Interviewer: What is the target?

Designer: A bacterial 3-oxoacyl-(acyl-carrier-protein) reductase, an enzyme of fatty acid synthesis.

Interviewer: The target sequence is MDQMVQYMKKLENKVALVTGASKGIGAAIAKKLATEGAAVVVNYGAAQADAEKVVAEIVNNGGKAIAIQADVSKAADVDRLFAEALSRYGSLDVLVNNAGIYEWAPIEAFTEESFHRQFNINVLGLILASKIAVNSFGEKGGSIINIGSVVSSATPAGSAVYTATKSAVDGITRVLSKELGPRNIRVNSINPGVVATEGSRAAGFVGSEFAEAMANETPLRRIGEPDDIAAVAAFLASDDSKWLTGELILASGGLR

The starting nanobody is EVQLVESGGGLVQAGGFLRLSCELRGSISSNYISAWFRQAPGKEREFVAGMDSKTYYGEFVKGRFTISRDNAKSTVYLQMSSLKPEDTAIYFCARIVSRFFLFFDAGFVYWGRGTQVTVSS

The two are predicted to dock like this:
């Protein structure tokens, strides 16, 4: 006698908000969380068309998503972002702090303007979103997933300010995990290595001999893809990771 | 002040040859990666060739283009052969602070002003 077994998807009935989700790693995370059953808020800064494409893809595959514009470095924008998300979906269970920028320069080309741009998005924006998310999670708690970077351990030349922002994110992850644990709110980081993006493909780096050289230096012998990161994010969003908080997970194929 | 000065662009027939030069005026660390990029109208800037202790080529120019340098003249070259109409672009020389920059779409790069290469069919 065959019986149809009904089971719930990993993130069924959860609501996730992903910052900077119009392209790259953020878009892949948004799509993966939706495939696993979550309703997803796709936050974007300026790239509305790209964000709407992500939403359309999710909806066309039977998922739930909306796009909401916000500059995460602005407190008023973050307030509105979360108010609109809660108005649409009624709750929040997962925050993915993915919005970020990077500007690489040797130390002699340092500018205060670049410092503030990177810190205001990568650090202040993360803190502002996390502050509101804590007030938006229900009694069951939630999961905060910060997108860090391999640079906080690999420390490559030309990255002083960017590495400082991602090192700050590592510290904030550990601090908030201790503060929020009693409320059943887990806080973890994914620290990606080198990941092929739409931009690196368009610039011709993917498929080049530089890409081959980077792959040969990577233990798993390839360049990462956004889906490699998205799978880890889905795990950290789910109850499968309920005993993990304060962890900095290096997702780099072994490059460090 | 650092300045990169390209020369050697021009009009050439398909199947032809061209040699681009990029002279560095000023001083920068020898640890910078020497590179060539190109940008066709309406397209994003695309990696062509790079070198540190080894040479690296983009997929569509491999076997046809050769990057080299003359440290005594502070000059980097791009020897182009078997040129195709698809190679028509503004060619920029560059000095790149890190190999990681090649996978990030932003950062500090010393750029030349560019030189036009036009390949007629």
């Amino acid at each position: 006698m065959d019986q149809m077994v009904q089971y719930m998807k990993k993130l069924e009935n959860k609501v996730a908000l992903v910052t900077g989700a119009s392209k790259g790693i953020g878009a892949a995370i948004a799509k993966k969380l939706a495939t696993e059953g979550a309703a997803v808020v796709v936050n974007y800064g300026a790239a509305q068309a790209d964000a709407e494409k992500v939403v359309a893809e999710i909806v066309n595959n039977g998922g739930k998503a909306i796009a909401i514009q916000a500059d995460v470095s602005k407190a008023a924008d973050v307030d509105r972002l979360f108010a609109e998300a809660l108005s649409r979906y009624g709750s929040l269970d997962v925050l993915v702090n993915n919005a970020g920028i990077y500007e690489w320069a040797p130390i002699e080309a340092f500018t205060e303007e670049s410092f503030h741009r990177q810190f205001n998005i990568n650090v202040l924006g993360l803190i502002l979103a996390s502050k509101i998310a804590v007030n938006s999670f229900g009694e069951k708690g939630g999961s905060i997933i910060n997108i860090g970077s391999v640079v906080s351990s690999a420390t490559p030349a030309g990255s002083a300010v960017y590495t400082a922002t991602k090192s700050a994110v590592d510290g904030i992850t550990r601090v908030l995990s201790k503060e929020l644990g009693p409320r059943n709110i887990r806080v973890n980081s994914i620290n990606p290595g080198v990941v092929a993006t739409e931009g690196s493909r368009a610039a011709g780096f993917v498929g080049s001999e530089f890409a081959e050289a980077m792959a040969n230096e990577t233990p798993l012998r390839r360049i990462g893809e956004p889906d490699d990161i998205a799978a880890v994010a889905a795990f950290l969003a789910s109850d499968d990771s309920k005993w993990l908080t304060g962890e900095l997970i290096l997702a780099s194929g072994g490059l460090r | 002040e650092v300045q990169l000065v390209e020369s050697g662009g021009g009009l050439v027939q398909a199947g032809g040859f061209l040699r681009l030069s990029c002279e560095l005026r000023g001083s920068i660390s020898s640890n910078y990666i020497s590179a060539w990029f190109r940008q066709a109208p309406g397209k994003e800037r695309e990696f062509v060739a790079g070198m540190d202790s080894k040479t690296y080529y983009g997929e569509f120019v491999k076997g046809r283009f050769t990057i080299s340098r003359d440290n005594a003249k502070s000059t980097v070259y791009l020897q182009m052969s078997s040129l195709k109409p698809e190679d028509t672009a503004i060619y920029f020389c560059a000095r790149i602070v890190s190999r990681f920059f090649l996978f990030f779409d932003a950062g500090f790069v010393y750029w030349g002003r560019g030189t036009q290469v036009t390949v007629s069919s």

Where is the site?

Designer: It spans loops bearing target Tyr102, Trp104 and Phe205, and a helix bearing Glu209, Phe210 and Met214. Numbering is sequential along each chain, not by antibody convention. Mutations are always the binder's, and the residues they touch are the target's. Every structure and binding verdict here is computed, not measured.

Interviewer: Tyr56 in CDR2 lies against Glu209 and Phe210. In CDR3, Phe100 touches Trp104, Pro156, Val194 and Met214, and Leu102 touches Phe205 and Phe210. Your call on Y56T, F100G and L102A: keep, cut, or indifferent?

Designer: Cut; predicted binding worsens sharply, with no reliable pose. Shrinking all three probably strips away too much hydrophobic surface.

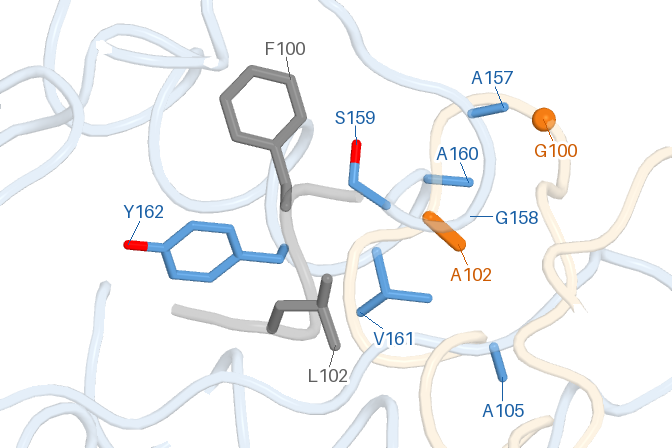
F100G and L102A on the earlier pose, near target Ala157 and Tyr162, with old side chains gray, new ones orange and target residues blue. Here and below, any dashes link polar atoms that lie close in one sampled model; the description keeps to bonds found in a majority of the models.

Interviewer: In CDR3, Ser98 touches Trp104, Phe108 hydrogen-bonds to it backbone to backbone, and Phe103 meets Val194, Ala211 and Met214. What happens with S98N, F103V and F108S?

Designer: Binding likely goes down, and the pose is uncertain. Valine may be too short to fill that nonpolar pocket.

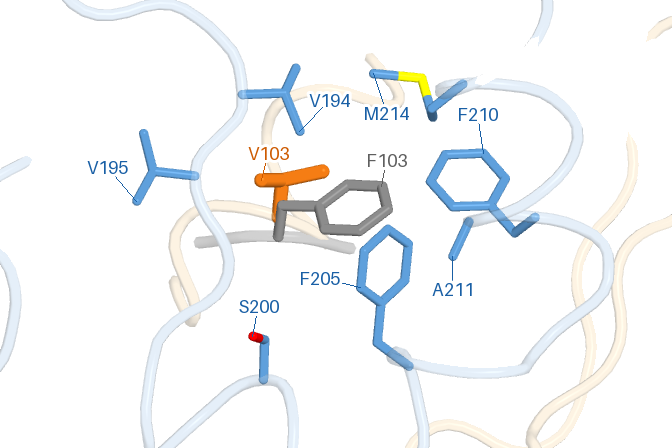
F103V beside target Val194, Ala211 and Met214.

Interviewer: CDR3's Arg99 rests on Phe210 and forms a salt bridge with Glu217, while Ala106 touches Tyr102. Tell me whether R99N with A106S affects binding.

Designer: It seems to: predicted binding weakens greatly, and no pose is convincing. Small polar groups may suit these aromatic neighbours poorly.

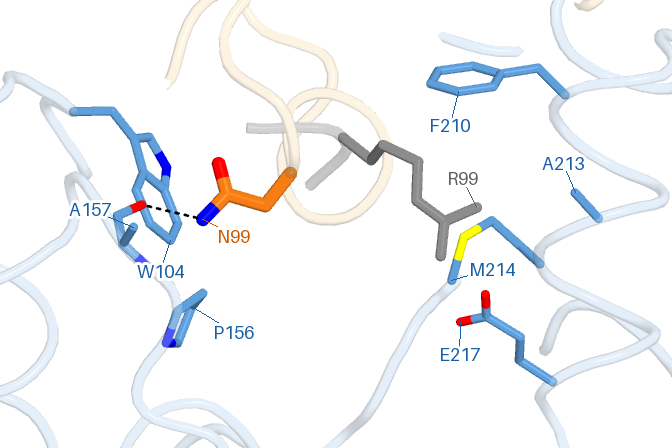
R99N near target Phe210 and Glu217.

Interviewer: Tyr57 in CDR2 hydrogen-bonds to Glu209 through its backbone. How does Y57H, with R99H and F103M, change affinity?

Designer: The prediction lowers it. His57 adds a hydrogen bond to Glu209, but His99 loses the salt bridge, and Met103 trades Ala211 and Met214 for Phe205. Methionine may fill the pocket less well than a ring.

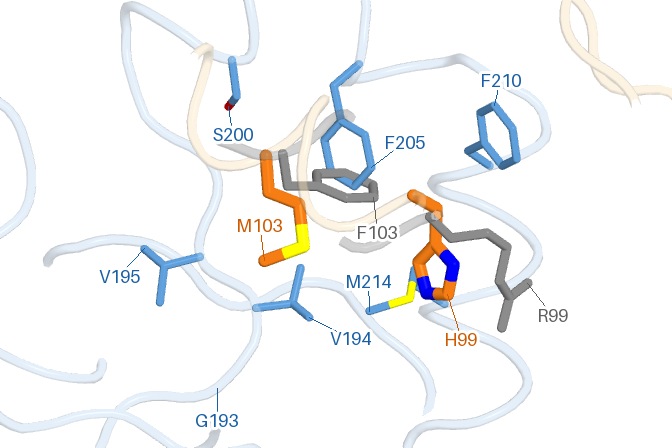
F103M and R99H near target Val194, Phe205 and Phe210.

Interviewer: Back to the rings by Trp104: should I expect F100M with F108V to leave binding intact?

Designer: About intact, as modelled. Met100 only grazes Val194, Met214 and their neighbours, and Val108 has no lasting contact, so neither ring seems essential.

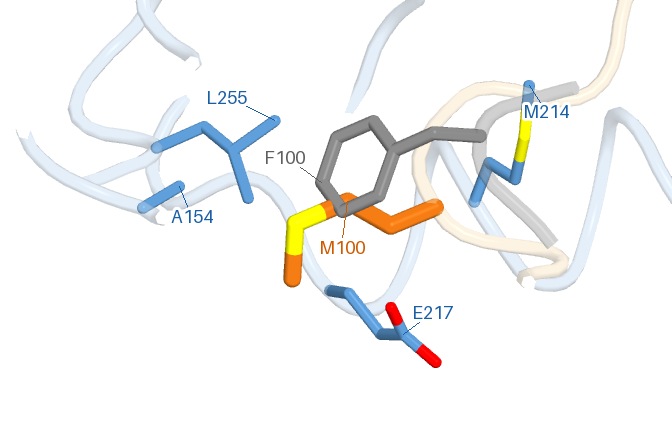
F100M near target Met214 and Leu255, with the old binder laid onto the new pose.

Interviewer: CDR2's Thr55 brushes Glu209, while Tyr56 and Leu102 share Phe210. Which direction does binding move with T55L, Y56L and L102T?

Designer: Steeply downward in the prediction, without a dependable pose. Removing both partners of Phe210 may be the cost.

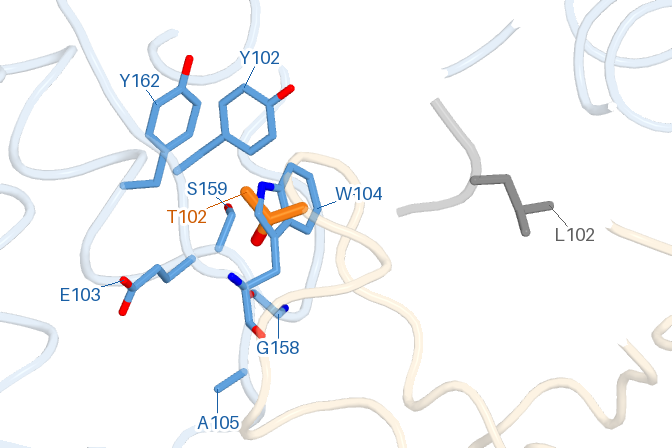
L102T on the earlier pose, near target Tyr102 and Trp104.

Interviewer: In CDR3, Phe101 has no stable contact and Asp105 skims Tyr102. Your call on R99L, F101A and D105H?

Designer: Keep; predicted binding improves, making this mutant the best design so far. Leu99 holds Phe210 without the salt bridge, Ala101 meets Trp104, and His105 reaches Ala203 and Phe205. Shedding charge may suit this nonpolar surface, though no mutation earns the credit alone.

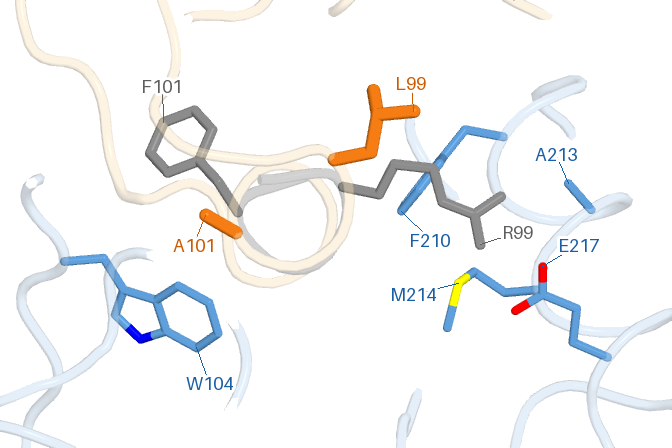
R99L and F101A near target Trp104, Phe210 and Glu217.

Interviewer: On that design, CDR1's Ser30 has no regular partner, and Tyr57 holds Glu209. What happens with S30G and Y57Q?

Designer: Binding likely goes up, so both carry into the best design so far. Gly30 grazes Glu108, and Gln57 retains the backbone bonds, which need no ring. Binder Glu59 and Lys62 gain contact with target Gly207, so a subtle reseating may help.

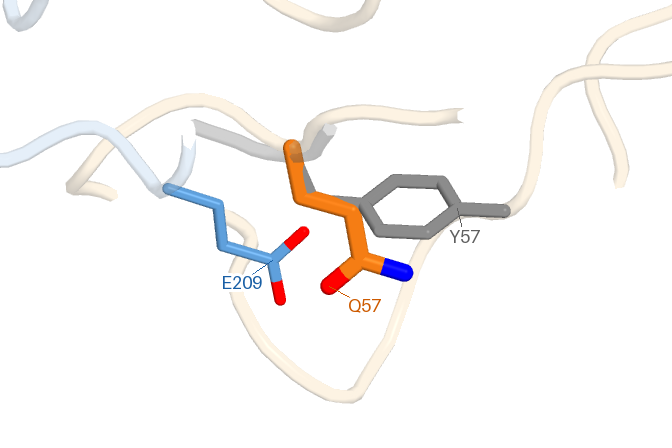
Y57Q beside target Glu209.

Interviewer: In CDR3, Val97 sits against Trp104, Ala105, Pro106 and Gly158, Leu102 against Phe205, and Phe104 against Tyr102 and Trp104. Do V97R, L102M and F104Y affect binding?

Designer: They seem to: modelled binding weakens greatly. Arg97 gains Ala157 but loses Trp104 and Ala105, while the other two keep their partners. A long, charged side chain may fit badly there, but the contacts hardly explain so large a drop.

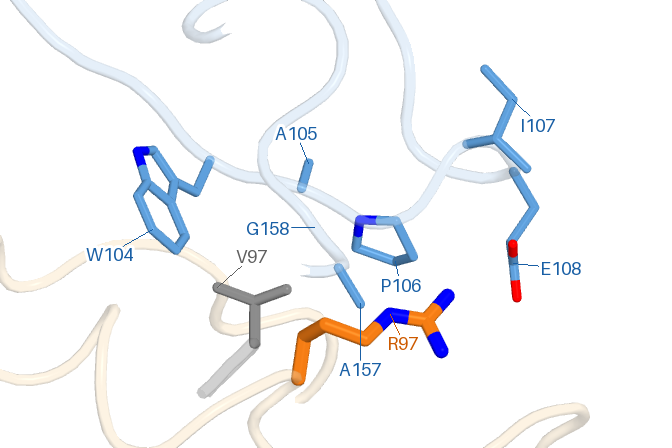
V97R near target Trp104, Pro106 and Gly158.

Interviewer: Tyr56 covers Glu209 and Phe210, and nearby Gly58 brushes Gly204 and Ser208. How do Y56E and G58R change affinity?

Designer: They are predicted to lower it drastically, leaving no trustworthy pose. Glu56 might repel Glu209, and arginine might not fit where glycine does.

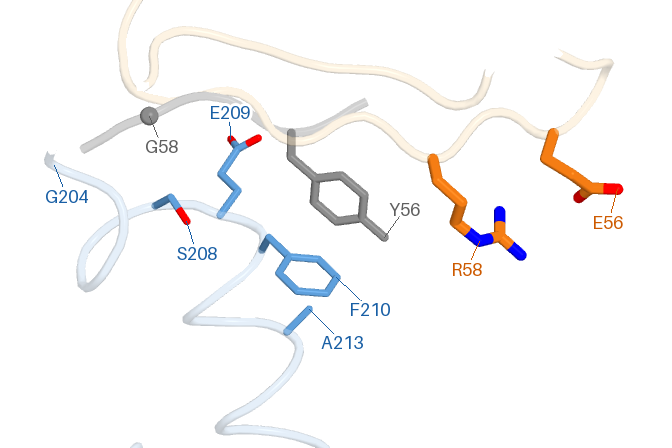
Y56E and G58R on the earlier pose, near target Ser208, Glu209 and Phe210.

Interviewer: Phe100 now also touches Phe210. Should I expect F100Y with G58P to leave binding intact, or change it?

Designer: Expect a change, much for the worse, with the pose unresolved. Proline could distort CDR2, or tyrosine could bury a hydroxyl among nonpolar residues.

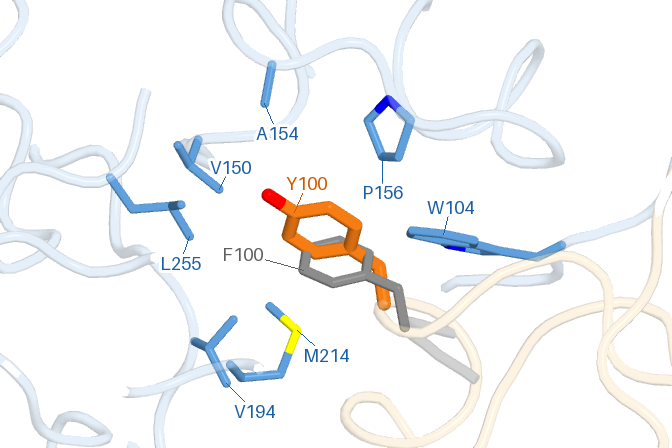
F100Y near target Trp104, Val194 and Met214.

Interviewer: CDR1's Tyr32 leans on Pro106, and CDR3's Gly107 skims Trp104. Which way does binding move with Y32W and G107I?

Designer: Nowhere; the prediction stays about flat, so neither is kept. Trp32 still leans on Pro106 and Ile107 finds no steady partner, so the added bulk apparently buys nothing.

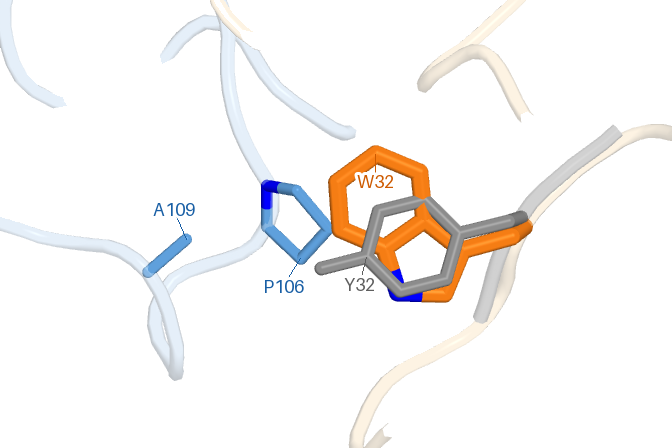
Y32W near target Pro106 and Ala109.

Interviewer: Gln57 bonds to Glu209, and Phe103 nestles among Val194, Phe205, Phe210, Ala211 and Met214. Your call on Q57Y and F103E?

Designer: Cut; predicted binding worsens sharply. Tyr57 keeps the backbone bonds, but Glu103 abandons the pocket and only grazes Ser200. Burying a carboxylate there is probably too costly.

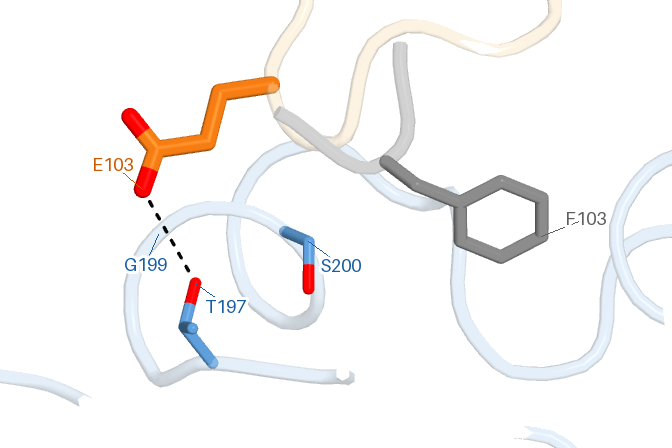
F103E near target Thr197 and Ser200, with the old binder laid onto the new pose.

Interviewer: Ala106 now rests on Trp104, and Gly58 lies by Gly204 and Ser208. What happens with G58L and A106E?

Designer: Binding likely falls a long way, and no credible pose emerges. Both spots may be too tight for larger side chains.

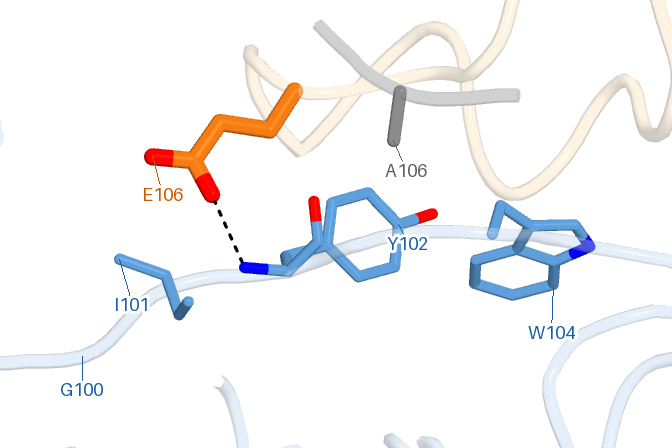
A106E near target Tyr102 and Trp104.

Interviewer: Phe100 and Gly107 both reach Trp104. Tell me whether F100M with G107Y affects binding.

Designer: It doesn't appear to in the prediction, so neither carries forward. Met100 retains Trp104, Val194 and Met214, and Tyr107 lies against Trp104. Methionine seems an adequate nonpolar substitute here.

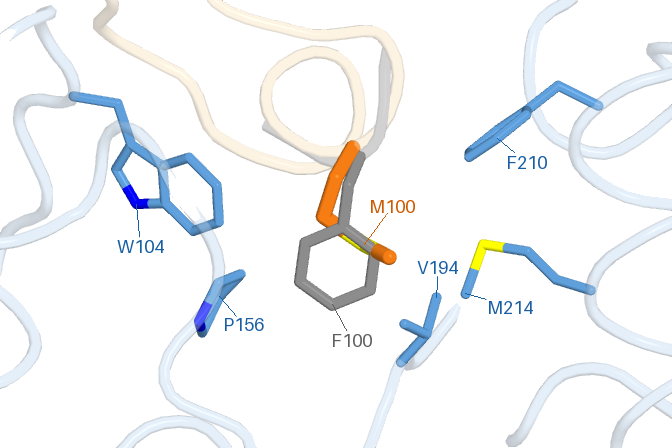
F100M near target Trp104, Val194 and Met214.

Interviewer: Leu99 touches Phe210, Phe103 fills its pocket, and His105 meets Gly199 and hydrogen-bonds to Ser200's backbone. How do L99I, F103E and H105D change affinity?

Designer: They are predicted to lower it greatly, with no reliable pose. Glutamate in the hydrophobic pocket is again a suspect, though the others may contribute.

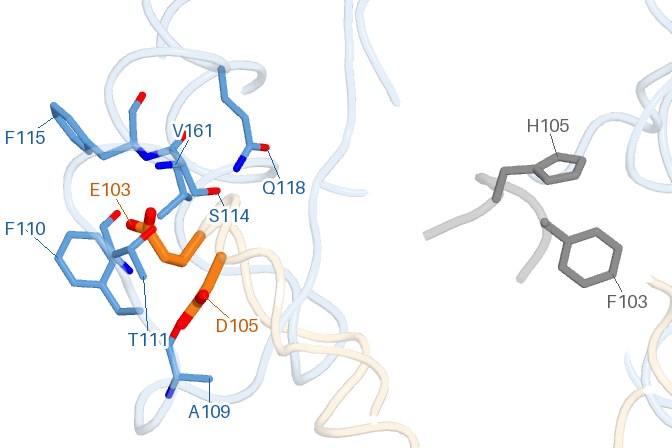
F103E and H105D on the earlier pose, near target Phe110, Phe115 and Val161.

Interviewer: Which design is best overall?

Designer: The one carrying S30G, Y57Q, R99L, F101A and D105H. It is predicted to bind far better than the start, with moderate confidence in its interface.

Its sequence is EVQLVESGGGLVQAGGFLRLSCELRGSISGNYISAWFRQAPGKEREFVAGMDSKTYQGEFVKGRFTISRDNAKSTVYLQMSSLKPEDTAIYFCARIVSLFALFFHAGFVYWGRGTQVTVSS

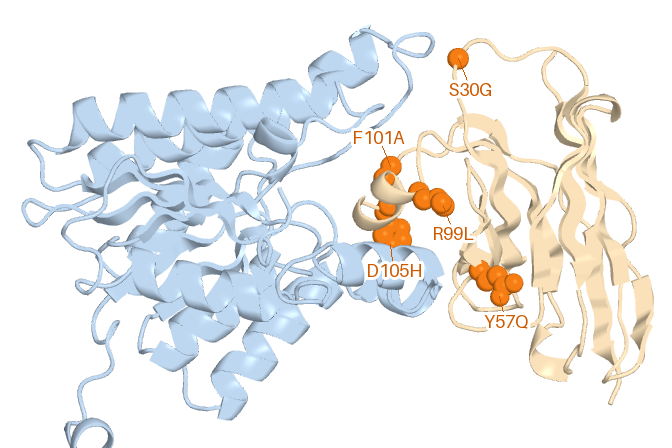
The final complex, target pale blue and binder pale orange, with side chains that differ from the start as orange spheres.

Interviewer: What does this target want from a binder?

Designer: The predictions favor a hydrophobic CDR3: Phe103 in the pocket by target Val194 and Met214, phenylalanine or methionine at binder position 100, and Val97, Leu99, Leu102 and Phe104 against the target's aromatic rings. They also favor small Ala101 and Ala106, with His105 by target Ser200. In CDR2 they favor aromatic Tyr56 on target Phe210, Gln57's backbone on target Glu209, and Gly58.

They disfavor charge at binder positions 97 and 103, shrinking 56 or 102, and enlarging 58 or 106. Because the mutations come in groups, each of these preferences remains an inference.